Substitutions in a minibinder against L-carnitine dehydrogenase

The target is L-carnitine dehydrogenase from Pleomorphomonadaceae.

Target sequence: MTFPVPFVSAPASLESAWIDYNGHLNVAYYHVLFDRAVDDLFATLGLGPSYASRRRLSTFTVEAHVCYLAEVPVDSIVTVSSQLLAADPKRMHLFQEMHSVGSGTLHATCESLSLHVDLERRRACDYPPEIRQNIEMLLTAHAGLPVPERTGRSIALKKA

Starting binder sequence: HDDDRASVTISPRRVGDNRVEVTLRFRTANRDPEAVREFREEAREALEYFIARHGPAALEYLS

The two are predicted to dock like this:
């Protein structure tokens, strides 16, 4: 299995309900787009709704830091890139960028922390071996990417 | 190279036995009071989305 470097979600148009009265993307819906892009990446690792229903295990974002750099006009088509910065037995540390298709304008960045949770026990738990192997392969694939300049503004994996 | 118009941080904080506060901090360089008010309202909407989608896991993160 090979992974894109970085992972890039399919281009998306904006929904009219997401647009503020100034004709630009509402701040909340940057988070929606970043969150959907996390789901797109995690599907490649074997995570997501099917995993949750079969295994009763899921992932949740437990910290997020978004920098807003440029407004996104209503007619924009955007893409989100996702990079795995680090992982441990229960968590993944991610960095994402939102760009306009065409112009390449960097609109926003998102640094986030994802936690693996046992839905029946309602507590954090280790990734199963197959999922952990996929995460390690992704981490290795992304290891050659530059460390983003905006990394570490408020989020990091905490050492035990 | 840091051209931030604004930023939002959403983070959990333990505030008692088995209780977690999820807080939103926002920061903006914009000096227009009306723009700041609008940004704050939209950032609050982002927090509501986060709590609805991810809030249950915040307790487990800190346990």
């Amino acid at each position: 299995m090979t992974f894109p470097v970085p992972f890039v979600s399919a281009p998306a148009s904006l929904e009219s309900a997401w647009i503020d009265y100034n004709g630009h993307l509402n701040v909340a819906y940057y988070h929606v787009l970043f969150d959907r892009a996390v789901d797109d990446l995690f599907a490649t690792l074997g995570l997501g709704p099917s995993y949750a229903s079969r295994r009763r295990l899921s992932t949740f974002t437990v910290e997020a830091h978004v920098c807003y750099l440029a407004e996104v006009p209503v007619d924009s088509i955007v893409t989100v890139s996702s990079q795995l910065l680090a992982a441990d037995p229960k968590r993944m540390h991610l960095f994402q960028e939102m760009h306009s298709v065409g112009s390449g304008t960097l609109h926003a960045t998102c640094e986030s922390l994802s936690l693996h949770v046992d839905l029946e026990r309602r507590r954090a738990c280790d990734y199963p071996p197959e999922i952990r192997q996929n995460i390690e392969m992704l981490l290795t694939a992304h290891a050659g990417l530059p460390v983003p300049e905006r990394t570490g503004r408020s989020i990091a994996l905490k050492k035990a | 190279h840091d051209d931030d118009r604004a930023s939002v941080t959403i983070s959990p904080r333990r505030v008692g036995d088995n209780r977690v506060e999820v807080t939103l901090r926002f920061r903006t360089a914009n000096r227009d009071p009306e723009a700041v008010r609008e940004f704050r309202e939209e950032a609050r909407e982002a927090l509501e989305y986060f709590i609805a989608r991810h809030g249950p896991a915040a307790l487990e993160y800190l346990s």

All structures here are predicted, and every binding outcome is computed from them rather than measured.

The first variant puts Glu42Ile into the binder's helix, and incorporating it is predicted to reduce affinity. Glu42 lies against the target's Asn26 and Val27 and hydrogen-bonds to the Val27 backbone, despite the like charge of target Asp20 nearby. With isoleucine, the binder cannot be placed reliably, so its new contacts are unknown, but the loss of a polar group may be responsible. The starting design remains the template, meaning the best design so far, on which each variant is built.

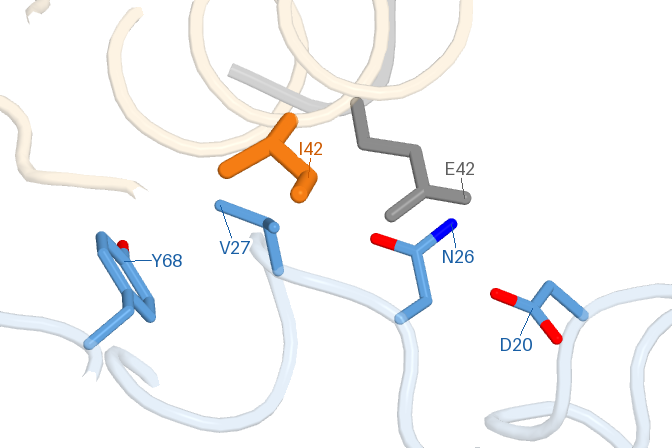
Glu42Ile laid onto the template's pose near target Asp20, Asn26 and Val27, with the old side chain gray, the new one orange and target residues blue. Throughout, dashed lines are the polar contacts of just the one model drawn; the description keeps to bonds found in a majority of the models.

What Glu38Asp does to predicted binding is leave it about as it is. Either acid at this helix position touches the target's Tyr21 and hydrogen-bonds to it, so the shorter side chain apparently reaches far enough. The template keeps Glu38.

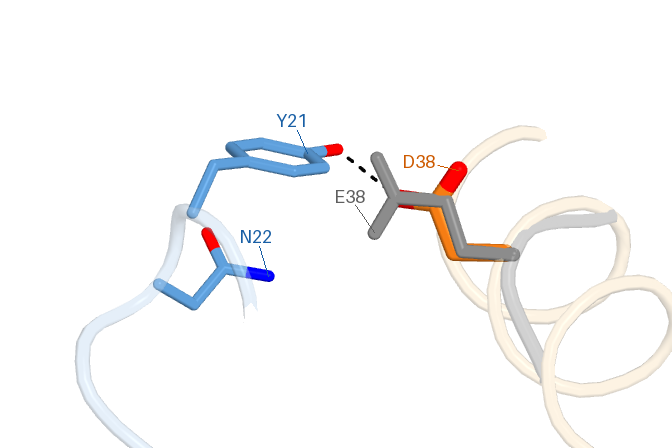
Glu38Asp beside target Tyr21 and Asn22.

With Val8Thr applied to the binder's strand, modelled binding is enhanced. Val8 pairs its backbone with the target's Val66 and rests against Tyr68. Threonine, similarly sized and branched, keeps both contacts and adds hydrogen bonds to target His31 and Tyr68. Its hydroxyl probably suits these polar ring groups better than a methyl does. Binder Ile10 also comes into contact with His31, and Thr8 joins the template.

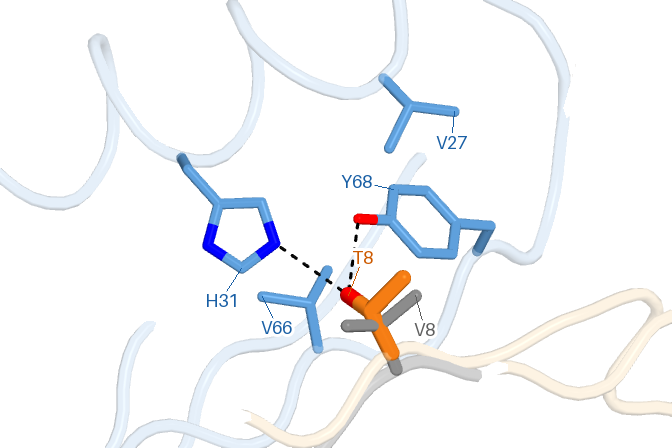
Val8Thr among target Val27, His31, Val66 and Tyr68.

Incorporating Glu42Asp is expected to reduce affinity. Aspartate still touches the target's Asn26 and Val27, but its hydrogen bond goes to Asn26 instead of the Val27 backbone. Shortening the side chain seems to sacrifice a useful bond while leaving a negative charge beside target Asp20. Glu42 stays.

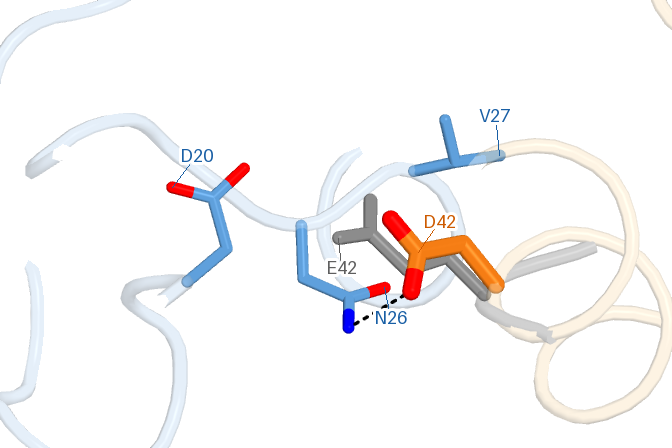
Glu42Asp near target Asp20, Asn26 and Val27.

The computed effect of Glu45Ser is to leave binding roughly unchanged. From the helix, Glu45 hydrogen-bonds to the target's Asn26 and leans on Ala28, whereas serine only grazes Ala28. A visible hydrogen bond can contribute little, perhaps because water serves equally well as a partner. The substitution is not carried forward.

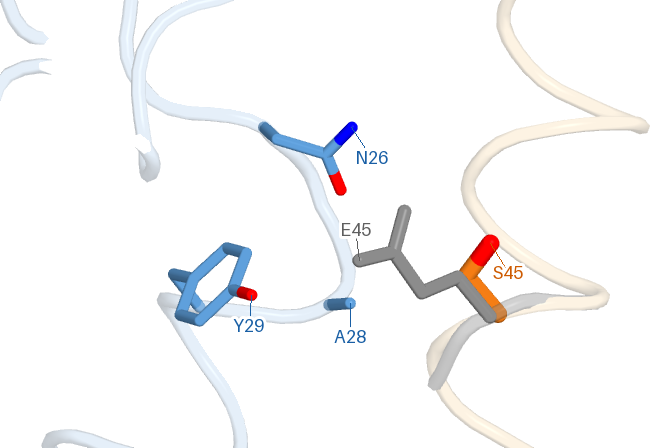
Glu45Ser beside target Asn26, Ala28 and Tyr29.

With Arg5Ile applied, binding is predicted to be enhanced. In the template, Arg5 sits early in the strand and only brushes the target's Tyr68 and Leu69. Isoleucine makes a backbone hydrogen bond with Tyr68 and settles against Leu69 and Ala70. Beta-branched residues favor extended backbones, so it may steady the strand pairing while covering nonpolar surface. The template now carries Ile5 and Thr8.

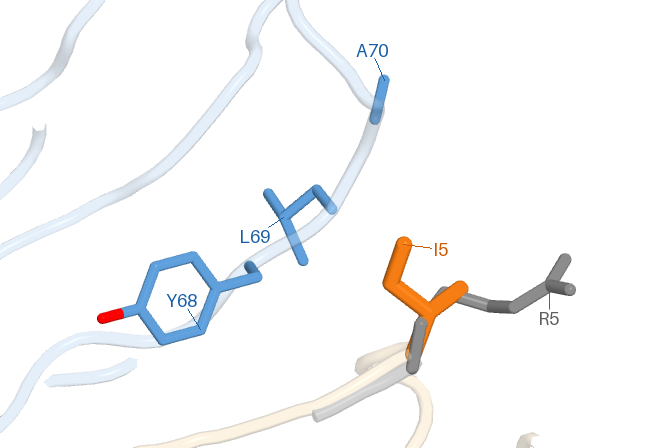
Arg5Ile alongside target Tyr68, Leu69 and Ala70.

Incorporating Ala57Leu, late in the helix, lowers the predicted affinity. Both side chains touch the target's Phe60. Although some contacts appear elsewhere, binder Phe50 and Tyr61 lose touch with target Val62, and binder Glu60 with target Arg123. The extra bulk plausibly displaces this end of the helix. The template retains Ala57.

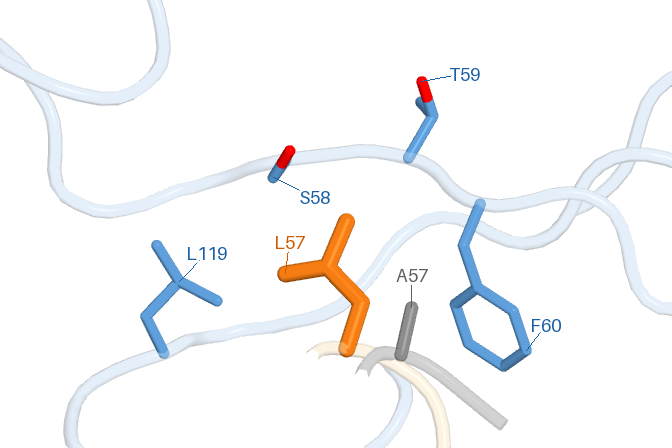
Ala57Leu near target Ser58, Thr59, Phe60 and Leu119, with the old binder laid onto the new pose.

What Ile10Ala does to modelled binding is weaken it greatly. The strand keeps its backbone hydrogen bond to the target's Ala64, but alanine no longer reaches His31. Binder Tyr49 gains contact with that histidine without making up the loss. Isoleucine's bulk, and perhaps its preference for strands, appears to matter, and Ile10 stays.

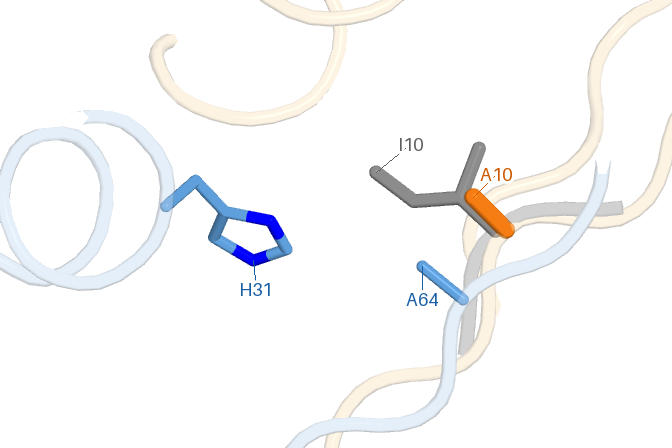
Ile10Ala beside target His31 and Ala64.

With Glu38Gln and Glu42Gln applied together, binding is expected to improve. Gln38 hydrogen-bonds to the target's Tyr21, which Glu38 only touches in the current template. Gln42 preserves the contacts with target Asn26 and Val27, including the bond to the Val27 backbone, and now hydrogen-bonds to Asp20. An amide offers glutamate's reach without its charge, so relief of repulsion is a reasonable explanation, although neither substitution is tested alone. Both enter the template.

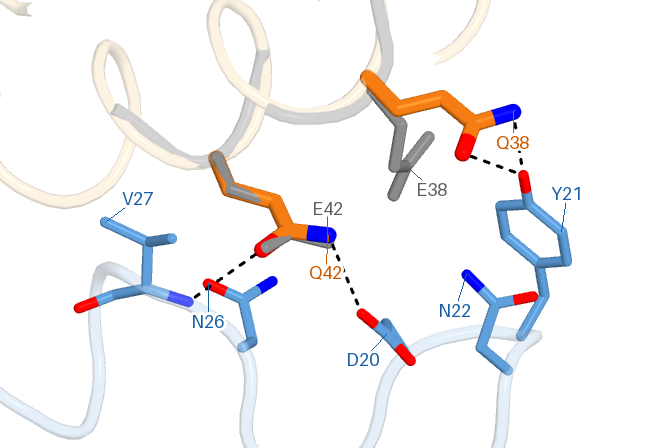
Glu38Gln and Glu42Gln facing target Asp20, Tyr21, Asn22, Asn26 and Val27.

Incorporating Ala6Gly is not predicted to alter affinity appreciably. Glycine keeps the strand's backbone hydrogen bond with the target's Tyr68 but loses the methyl contact with that residue. Binder Thr8 also loses a backbone hydrogen bond to target His65, while binder Ile5 gains contact with target Glu71. These changes may be minor or may cancel. The template keeps Ala6.

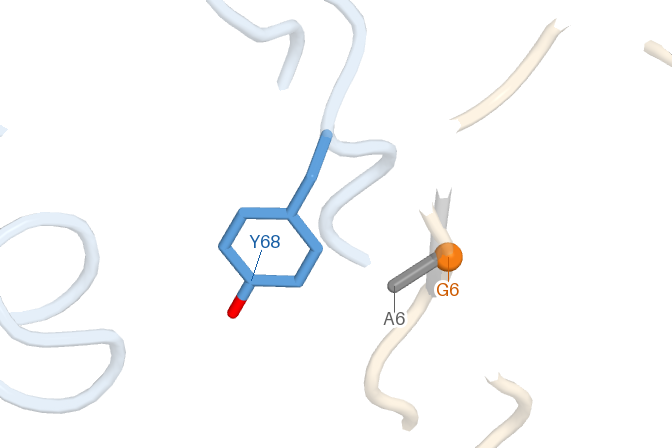
Ala6Gly next to target Tyr68.

What Gln38Trp and Ala57Tyr together do to computed binding is weaken it sharply. Tryptophan lies against the target's Asp20 and Tyr21 but lacks glutamine's hydrogen bond to Tyr21. Tyrosine keeps the contact with target Phe60 and extends to Val117, while binder Phe39 loses target Tyr68. The large rings may disturb how the helix sits, but the cost cannot be assigned to either one. Neither is kept.

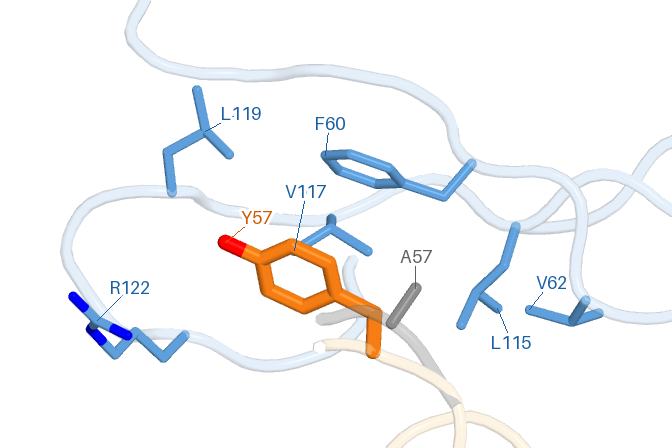
Ala57Tyr among target Phe60, Val62, Leu115 and Val117.

With Ala57Leu applied again, now on the template bearing both glutamines, predicted binding is reduced. Leucine touches the target's Ser58 as well as Phe60, and binder Glu60 gains a salt bridge to target Arg122 while losing Arg123. Binder Tyr61 loses both its contact with target Val62 and its hydrogen bond to Glu63. Once more, a larger residue seems to unsettle its neighbors, and Ala57 stays.

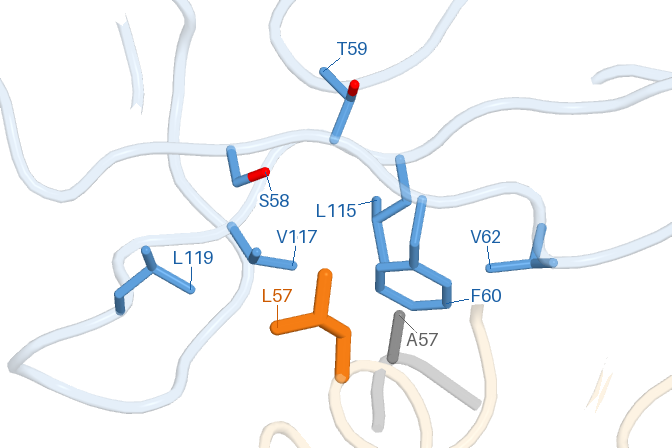
Ala57Leu surrounded by target Ser58, Phe60, Val62 and Val117.

Incorporating Tyr61Ala is expected to reduce affinity severely. At the end of the helix, Tyr61 spans the target's Val62, Glu63 and Leu113 and hydrogen-bonds to Glu63. Alanine retains only the Val62 contact. A broad ring tipped with a hydroxyl appears well matched to this partly nonpolar, partly acidic patch, and the template keeps it.

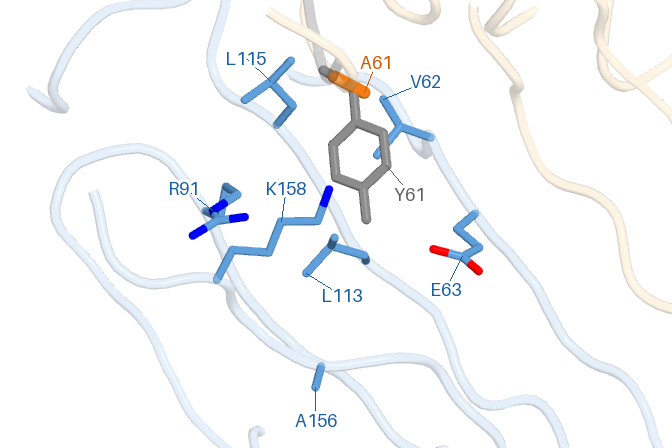
Tyr61Ala facing target Val62, Glu63, Leu113 and Leu115.

The modelled effect of pairing Ala6Gly with Glu45Met is to leave binding much as it is. Glycine again keeps only its backbone bond to the target's Tyr68. In this template, Glu45 hydrogen-bonds to target Asn26 and Tyr29 and touches Ala28, whereas methionine simply rests on Asn26. This fits the earlier signs that both positions are tolerant. The template is unchanged.

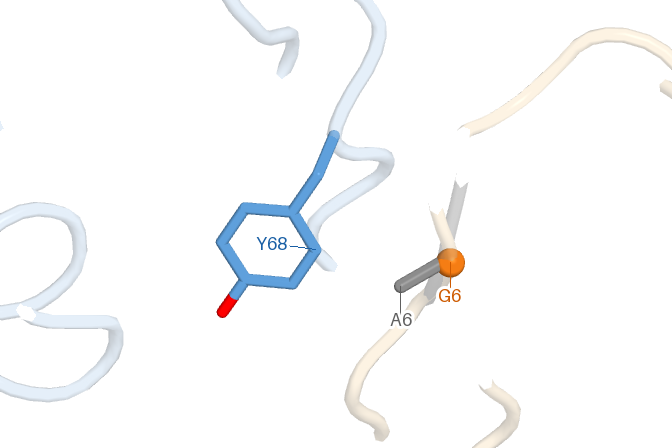
Ala6Gly, from the double variant, beside target Tyr68.

With Glu45Val applied, binding is predicted to be roughly maintained. Valine keeps the contact with the target's Ala28 and gives up the hydrogen bonds to Asn26 and Tyr29, again suggesting that they bring little net benefit. Glu45 stays.

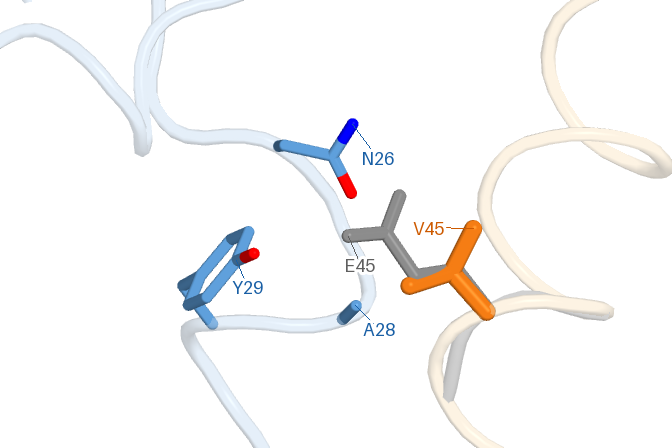
Glu45Val near target Asn26, Ala28 and Tyr29.

Incorporating Ala6Gly and Ala57Leu together greatly reduces the computed affinity. Glycine loses the side-chain contact with target Tyr68. Leucine still touches target Phe60, but binder Glu60 and Tyr61 lose target Arg123 and Val62, respectively. The drop exceeds what the single substitutions suggest, and the contacts do not clearly explain why. Possibly a more flexible strand is tolerated only while the helix is well seated. Neither substitution is kept.

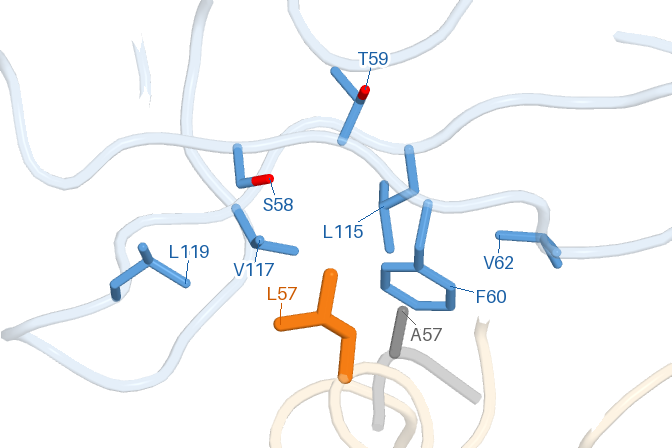
Ala57Leu, from the double variant, near target Ser58, Phe60, Val62 and Val117.

The best design overall carries Arg5Ile, Val8Thr, Glu38Gln and Glu42Gln, and it is predicted to bind far better than the starting design, with a confidently modelled interface.

Final binder sequence: HDDDIASTTISPRRVGDNRVEVTLRFRTANRDPEAVRQFREQAREALEYFIARHGPAALEYLS

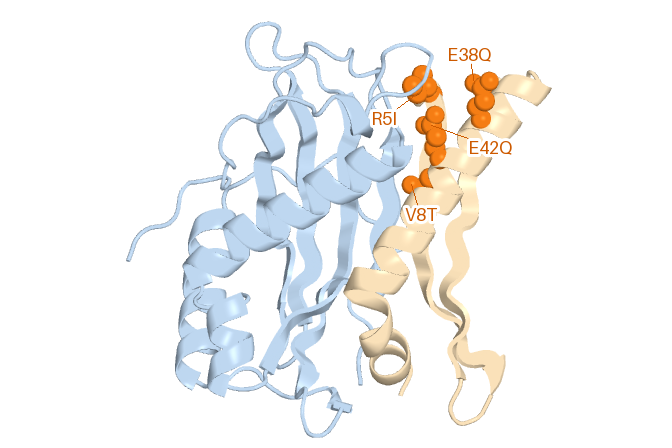
The final complex, with the target pale blue, the binder pale orange and the side chains that differ from the start as orange spheres.

Against this target, the predictions favor a binder strand that pairs with the target's Ala64, Val66 and Tyr68 and carries beta-branched side chains. Isoleucine at binder position 5 covers target Leu69 and Ala70, threonine at 8 offers a hydroxyl to target His31 and Tyr68, and isoleucine at 10 supplies bulk against His31.

Along the binder's helix, they favor the pair of glutamines at 38 and 42, which offer uncharged hydrogen-bonding groups to the target's Tyr21, Asp20 and Val27 backbone. They also favor a small residue at 57 against target Phe60, and tyrosine at 61 across target Val62, Glu63 and Leu113. Binder Tyr49, Arg53 and His54 make polar contacts with target Asp35, though no variant tests their importance.

Binder position 45 tolerates varied side chains, and position 6 accepts glycine on its own. The predictions argue against isoleucine or aspartate at 42, against trimming Ile10 or Tyr61 to alanine, and against added bulk at 57, especially leucine combined with glycine at 6, or tyrosine combined with tryptophan at 38.